The site on this target, a response regulator from Pseudomonadota, posed a mixed chemical problem. Its helices, strand and loops set hydrophobic side chains beside charges of both signs, so a binder had to cover nonpolar surface without stranding a charged group. The binder was a nanobody, and both chains are numbered sequentially rather than by an antibody scheme. All structures and binding effects described here were computed, not measured.

Target sequence: MARKHILIVDDSPTDVQALTDQLGQIGDFEISVATDGEEGVKKANDLLPDLILMDIVMPGMNGFRATREITRTEKTAHIPVLIVTTKEQMSDNIWAIRQGACGFLNKPVDLQELKPLVEEALA

Starting nanobody: QVQLQESGGGSVQAGGSLRLSCVASGSTSGILIMDWYRQAPGKQRELVAGISNGGDTVYGDFVKGRFTISRDNAKNTVYLQMDSLKPEDTAVYYCAARKQSETGLINTYWGHGTQVTVSS

Structure prediction before any mutation:
């Protein structure tokens, strides 16, 4: 496929819709969604997206653990993972970076912050 | 570009102490985290201790209070005080810095490593 593929891992339908709309303003992407960390890891392996937007707080496997599993598995380790979370979780962003995340964004997501991160991560 | 230089490694008898230093130079603005990792032969690299730019610290479970990480912001230096050393602590110790670029992406820079050898 010529289109870049972005996996959103987030259990909030509202946040998923907002990210999808914002990504549509950046480019023409194929979008897949996972609603928890286990599904996120599985879809990363099955679909091999070009970029993952990962929420930290989700039911079951949290975003830290999902990020670590993706980045430590040879098949998926190349996929950039951007954390999307709230400002009060700054220590969580640092821990996610230690798990292998390549950046973070605070909710509510600002298109002016999202666009350059997405473009550089997909470059 | 960030350059990391470790120092303070060496040989010590079990129960002894060492203090490792890691000096960051080059384009150091934007460093969010400086960590110490270690790797023994045949084992995976593992986190020993880390410190954020806000002063928050983390330690690997095996540390059990024996090591202390600290930072001197004026010198762009992170220290690892290692007390009550055991033969199991024998490894190459690496400094890592995680820097946020202007676009917001995180890059990781590694030092060359310093050998720590603990004899029984």
């Amino acid at each position: 496929m010529a289109r870049k593929h972005i996996l959103i891992v987030d259990d909030s339908p509202t946040d998923v819709q907002a990210l999808t709309d914002q990504l549509g303003q950046i480019g023409d992407f194929e979008i897949s969604v996972a609603t928890d960390g286990e599904e996120g890891v599985k879809k990363a392996n099955d679909l091999l997206p070009d970029l993952i937007l990962m929420d930290i707080v989700m039911p079951g496997m949290n975003g830290f653990r999902a990020t670590r599993e993706i980045t430590r598995t040879e098949k998926t380790a190349h996929i950039p993972v951007l954390i999307v979370t709230t400002k009060e979780q700054m220590s969580d962003n640092i821990w996610a970076i230690r798990q292998g995340a390549c950046g973070f964004l605070n909710k509510p997501v600002d298109l002016q912050e999202l666009k350059p991160l997405v473009e550089e991560a997909l470059a | 570009q960030v350059q990391l230089q470790e120092s303070g490694g060496g040989s010590v008898q079990a129960g002894g102490s060492l203090r490792l230093s890691c000096v960051a130079s080059g384009s150091t603005s934007g460093i969010l985290i400086m960590d110490w990792y270690r790797q023994a032969p045949g084992k995976q690299r593992e986190l020993v201790a880390g410190i954020s730019n806000g002063g928050d610290t983390v330690y690997g479970d095996f540390v059990k209070g024996r090591f202390t990480i600290s930072r001197d912001n004026a010198k762009n230096t992170v220290y690892l005080q290692m007390d009550s050393l055991k033969p199991e602590d024998t490894a190459v110790y690496y400094c890592a810095a995680r820097k946020q670029s202007e676009t917001g992406l995180i890059n990781t820079y590694w030092g060359h490593g310093t050998q720590v050898t603990v004899s029984s």

The starting design served as the first lead. Each chain had an arginine at position 98.

## Mutant 1: L105Y+I106V

In the binder's CDR3, Leu105 lay against target Cys102, Leu117, Glu120 and Ala121, while Ile106 touched target Ile97 and Cys102 and shared a backbone hydrogen bond with the latter. The mutant was predicted to bind far more tightly and became the current lead.

Tyr105 and Val106 kept the same partners, and binder Thr103 shifted its packing from target Glu120 to Pro116. The ring may have covered its patch more fully, but this mutant could not separate the two substitutions.

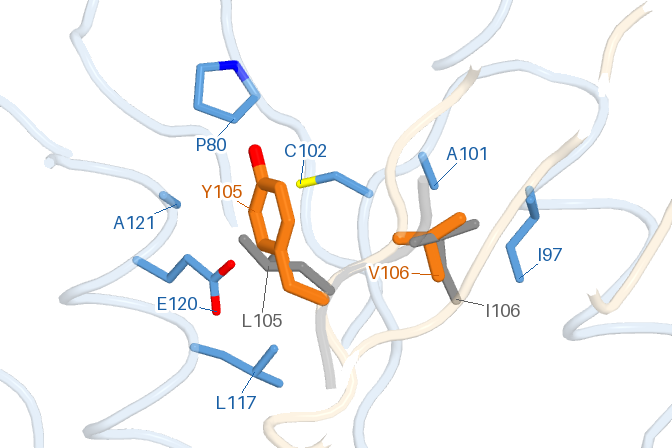
L105Y+I106V near target Ile97, Cys102, Leu117 and Glu120, with old side chains gray, new ones orange and target residues blue. In every panel, a dashed line is a polar contact in that particular model; only those that persist from model to model count as bonds in the text.

## Mutant 2: S52N+Y105R

Binder Ser52, in CDR2, only grazed target Arg98, while Tyr105 covered the patch around target Leu117. Our model suggested that S52N+Y105R severely hindered recognition of the target.

No reliable pose emerged. Placing a charge on a largely nonpolar patch was a plausible cause, though Asn52 could have contributed.

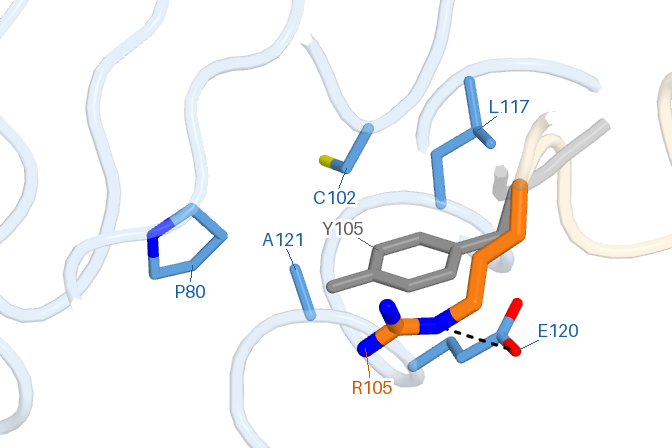
Y105R near target Cys102, Leu117, Glu120 and Ala121.

## Mutant 3: Y105W

This substitution enlarged the binder ring resting on target Cys102, Leu117, Glu120 and Ala121. For predicted binding, Y105W was roughly neutral, and the lead kept tyrosine.

Trp105 held those contacts and reached target Leu82, while the two chains' Arg98 residues parted. The patch apparently accepted a larger ring without rewarding it.

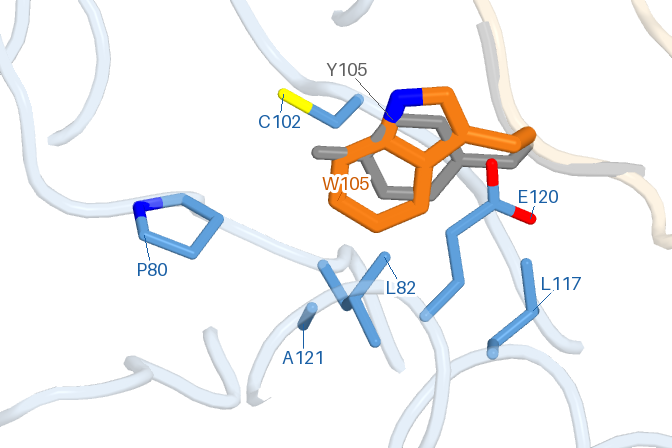
Y105W near target Leu82, Cys102, Leu117 and Glu120.

## Mutant 4: T108S

Binder Thr108, in CDR3, had no consistent contact with the target. When T108S was introduced, predicted binding improved, and the mutant became the current lead.

Ser108 made no steady contact either. In the binder framework, Arg45 gained a backbone-mediated hydrogen bond to target Arg72, and Leu47 met target Trp95, while the two Arg98 residues separated. Removing a methyl group may have let the nanobody settle differently.

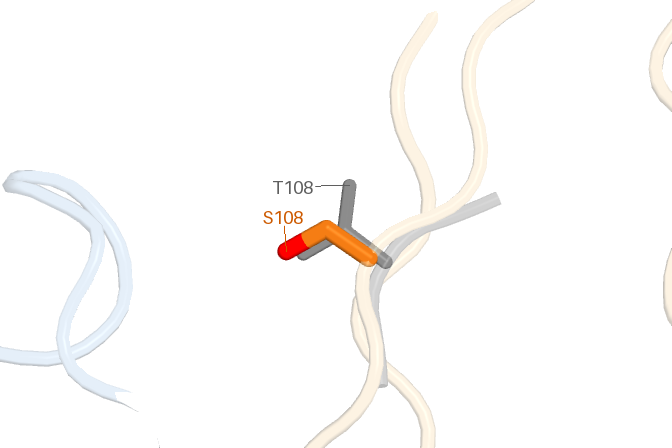
T108S, with no target residue close enough to be drawn.

## Mutant 5: G104W+Y105R

Binder Gly104 skimmed target Cys102, Gly103 and Leu117, next to the patch under Tyr105. Between this mutant and the current lead, the lead was by far the better predicted binder.

Trp104 reached target Leu82, Leu117 and Glu120 and hydrogen-bonded to Glu120 and the Phe104 backbone. Arg105 formed a salt bridge with target Glu120 but left the nonpolar residues, and binder Tyr37 and Arg45 lost their hydrogen bonds to the target's Arg98 backbone and Arg72. The new interactions apparently could not repay those losses.

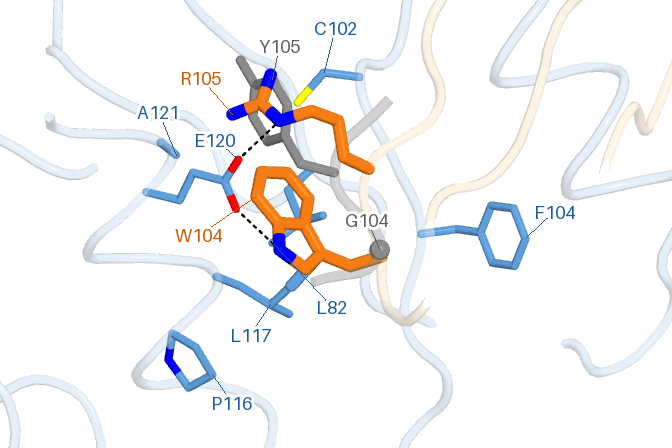
G104W+Y105R near target Leu82, Phe104, Leu117 and Glu120.

## Mutant 6: G50T+R98T

Binder Gly50, in CDR2, lightly touched target Arg98, and the binder's own Arg98, in CDR3, lay on target Ile97. The mutant was predicted to bind far more loosely than the current lead.

It could not be placed with confidence. Crowding at position 50 and loss of the long arginine side chain were both possible explanations.

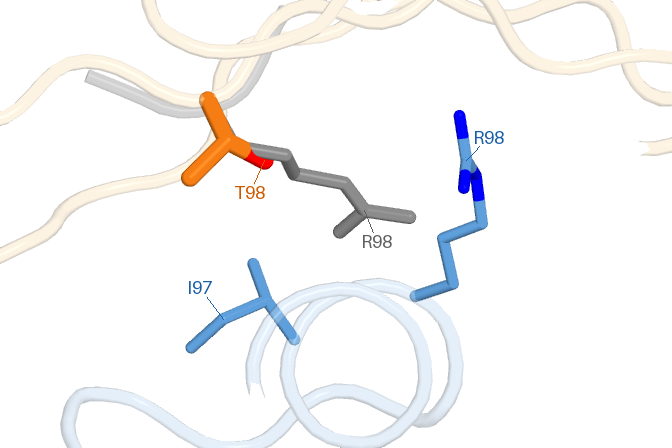
R98T near target Ile97 and Arg98, with the mutant laid onto the earlier design's pose.

## Mutant 7: Q100A+G104L

Binder Gln100 brushed target Phe104, and binder Gly104 sat at the edge of target Cys102, Gly103 and Leu117. Our model suggested that Q100A+G104L hindered recognition.

Ala100 had no steady contact, Leu104 gained no real packing, and binder Arg45 lost its bond to target Arg72. The loop may have needed glycine's flexibility, although neither substitution was tested alone.

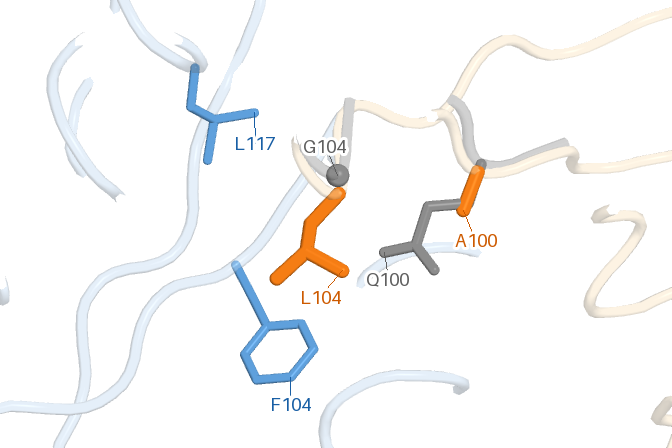
Q100A+G104L near target Phe104 and Leu117.

## Mutant 8: Y105R

Here the binder tyrosine on target Cys102, Leu117, Glu120 and Ala121 was the only residue replaced. For predicted binding, Y105R was strongly detrimental.

Arg105 touched only target Glu120. Binder Tyr37 and Arg45 lost their hydrogen bonds, and Val58 left target Arg98. Despite the nearby glutamate, this position seemed to need nonpolar coverage, and the arginine alone could have accounted for mutants 2 and 5.

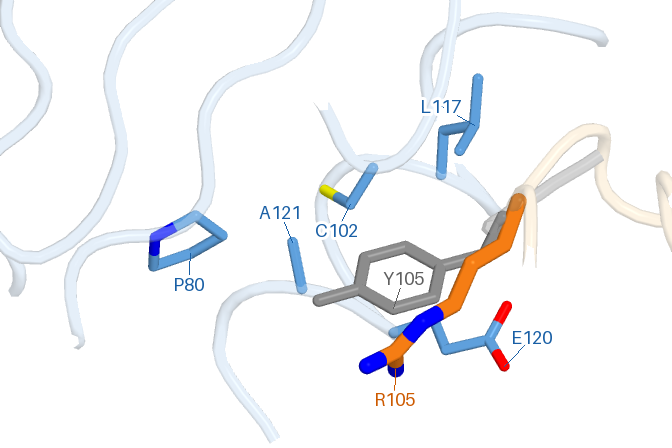
Y105R near target Cys102, Leu117, Glu120 and Ala121.

## Mutant 9: I33F

Binder Ile33, in CDR1, rested against target Ile94 and Arg98. With I33F in the current lead, predicted binding declined.

Phe33 kept both partners and added target Ile97, so the contacts did not explain the decline. The ring may have been too bulky to sit comfortably against this helix.

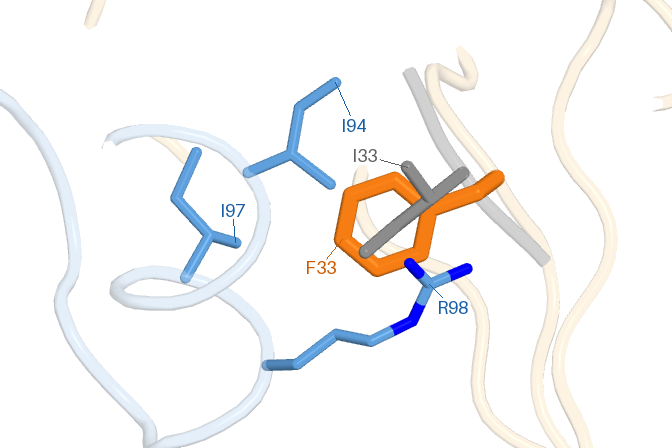
I33F near target Ile94, Ile97 and Arg98.

## Mutant 10: R98T

This substitution shortened binder Arg98, which lay against target Ile97. Of the two designs, the current lead was expected to bind much better.

Thr98 still touched Ile97, but binder Asp35 lost its packing on target Arg98, and binder Arg45 and Leu47 lost their contacts with target Arg72 and Trp95. The arginine probably supported the surrounding interface, and its removal could have sufficed to explain mutant 6.

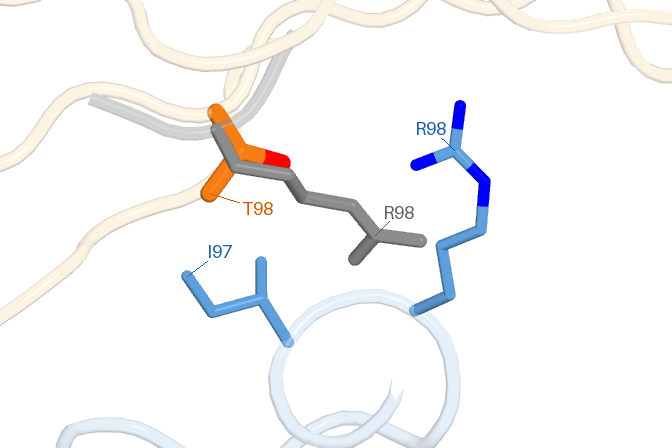
R98T near target Ile97 and Arg98.

## Mutant 11: D35F

Binder Asp35, in CDR1, lay against target Arg98 and formed a salt bridge with it. The D35F mutant was predicted to bind far more weakly.

No dependable pose was found. Phenylalanine both removed the counter-charge and added bulk, and either change could have been responsible.

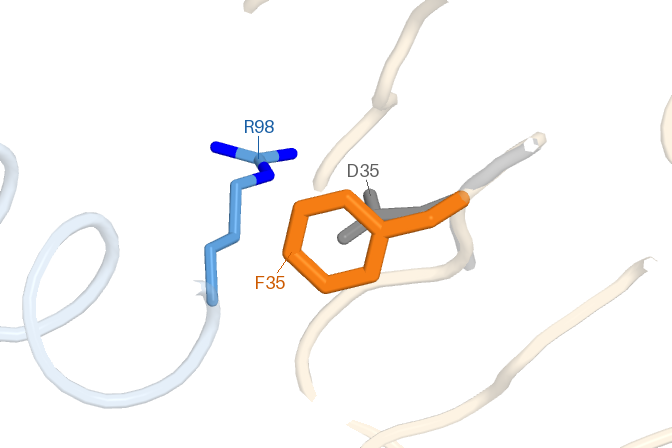
D35F near target Arg98, with the mutant laid onto the earlier design's pose.

## Mutant 12: D35S

The same binder aspartate, paired with target Arg98, was exchanged for a small polar residue. Our model suggested that D35S greatly impaired recognition.

Again the pose was uncertain. Since small and large neutral residues fared alike, the missing negative charge was the likelier cause.

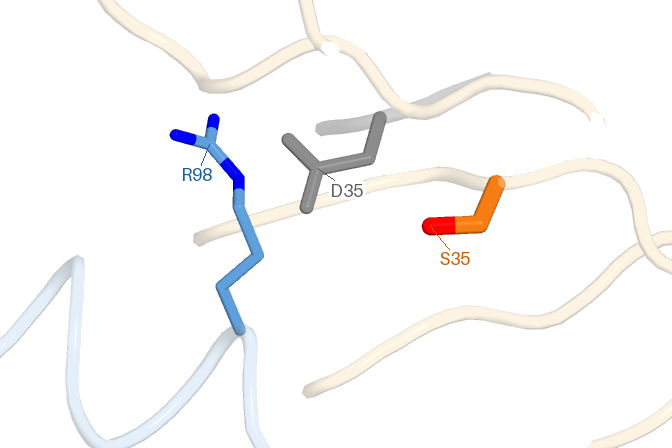
D35S near target Arg98.

## Mutant 13: R98K+Y105L

Binder Arg98 touched target Ile97, and Tyr105 covered the target's Leu117 patch. In terms of predicted binding, R98K+Y105L was highly detrimental.

Lys98 and Leu105 kept those partners, but binder Asp35 lost its packing on target Arg98, and the Tyr37 and Arg45 hydrogen bonds disappeared. Retaining charge and hydrophobicity was not enough, so shape probably mattered at one or both positions.

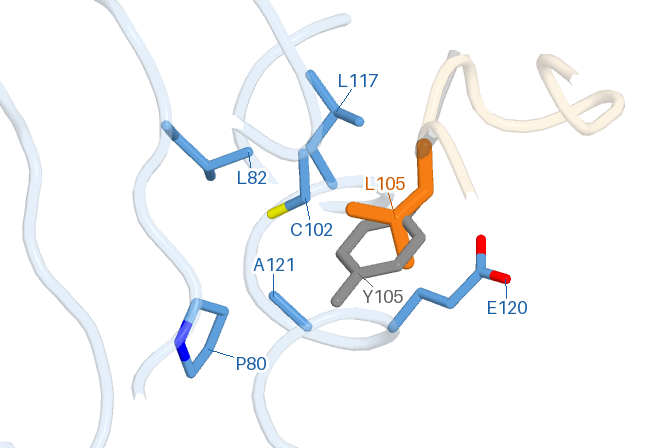
Y105L near target Cys102, Leu117, Glu120 and Ala121.

## Mutant 14: I33A

This substitution trimmed binder Ile33, which leaned on target Ile94 and Arg98. When I33A was introduced, predicted binding improved, and the mutant became the current lead.

Ala33 only grazed those residues, but neighboring binder Leu32 now reached target Phe104. Together with I33F, this suggested that bulk at position 33 kept CDR1 from settling.

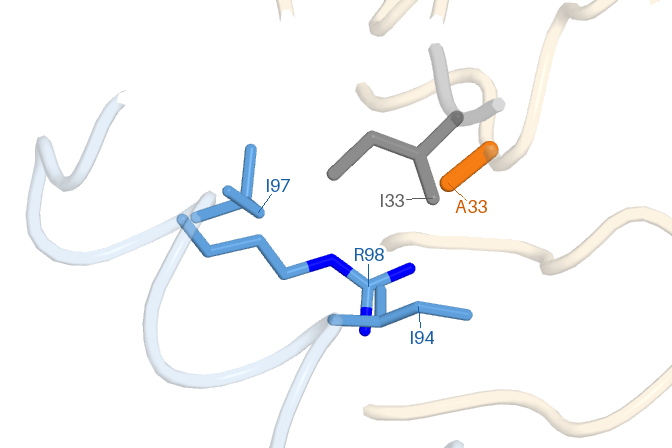
I33A near target Ile94, Ile97 and Arg98.

## Mutant 15: A33T

Binder Ala33 made only light contact with target Ile94 and Arg98. Of the current lead and the A33T mutant, the lead was the better predicted binder.

Thr33 touched them just as lightly, and binder Leu32 lost target Phe104. Even a small branched side chain seemed to get in the way.

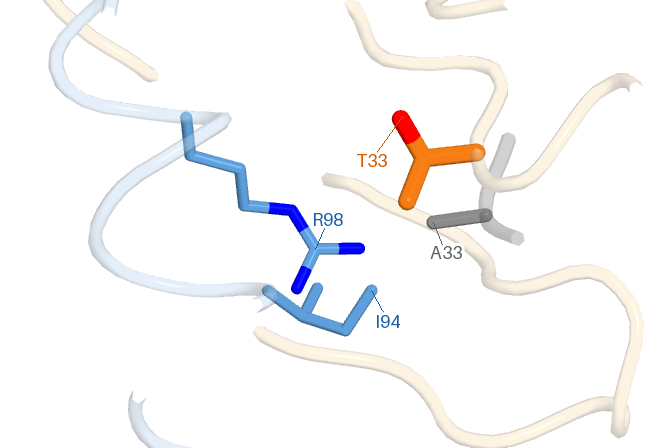
A33T near target Ile94 and Arg98.

## Mutant 16: R98K+Y105L

This pair was now made in the Ala33 background, again replacing binder Arg98 on target Ile97 and Tyr105 on the Leu117 patch. The mutant was predicted to bind more loosely than the current lead, by a smaller margin than in mutant 13.

Lys98 kept Ile97, Leu105 no longer reached target Ala121, and the binder's Tyr37 and Arg45 hydrogen bonds vanished again. Binder Thr103 moved its packing from target Pro116 back to Glu120, reversing the shift in mutant 1 and hinting that it depended on residue 105.

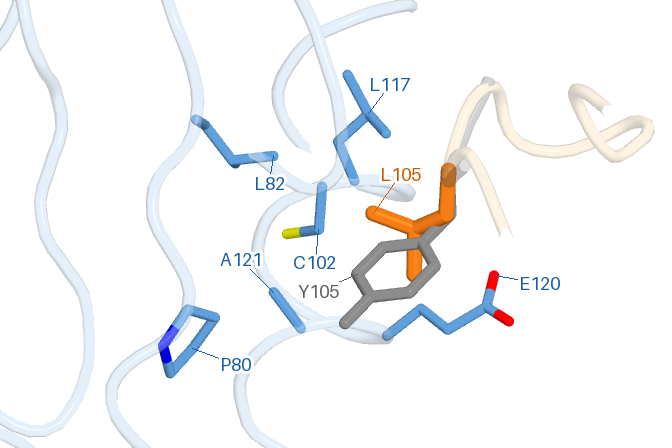
Y105L near target Cys102, Leu117, Glu120 and Ala121.

## Mutant 17: V106I

Binder Val106 sat against target Ile97 and Cys102, with a backbone hydrogen bond to Cys102. Our model suggested that restoring isoleucine hindered recognition.

Ile106 kept these contacts, but binder Arg45 lost its bond to target Arg72. The extra carbon may have nudged the nanobody out of position, implying that valine had contributed in mutant 1.

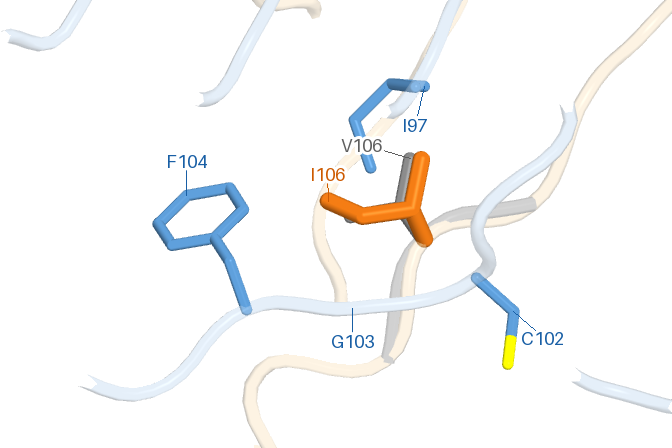
V106I near target Ile97, Cys102, Gly103 and Phe104.

## The final design

The best design was mutant 14, carrying I33A+L105Y+I106V+T108S. It had a confidently modelled interface and was predicted to bind far better than the starting nanobody.

Final nanobody: QVQLQESGGGSVQAGGSLRLSCVASGSTSGILAMDWYRQAPGKQRELVAGISNGGDTVYGDFVKGRFTISRDNAKNTVYLQMDSLKPEDTAVYYCAARKQSETGYVNSYWGHGTQVTVSS

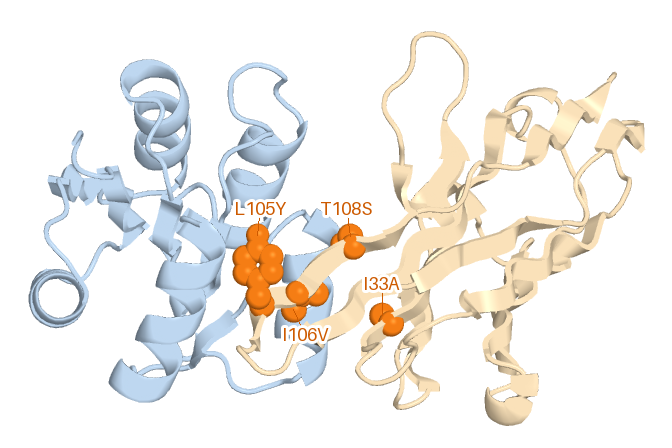
The final complex, with the target pale blue, the binder pale orange and side chains that differ from the start as orange spheres.

The predictions favored an interface with two main supports. Target Arg98 called for the negative charge of binder Asp35, with binder Val58 alongside and Tyr37 bonded to the arginine's backbone. The patch of target Cys102, Leu117, Glu120 and Ala121 suited an aromatic residue at binder position 105, tyrosine or tryptophan about equally. Beside it, valine at binder position 106 was preferred to isoleucine, and arginine at binder position 98 to threonine.

Away from these supports, the predictions favored small binder residues: alanine at 33 and serine at 108, which accompanied new contacts with target Phe104, Trp95 and Arg72. They argued against neutralizing binder Asp35, putting arginine at 105 or adding bulk at 33. Replacing binder Gly50, Ser52, Gln100 or Gly104 also fared poorly, though each was tested only alongside another substitution.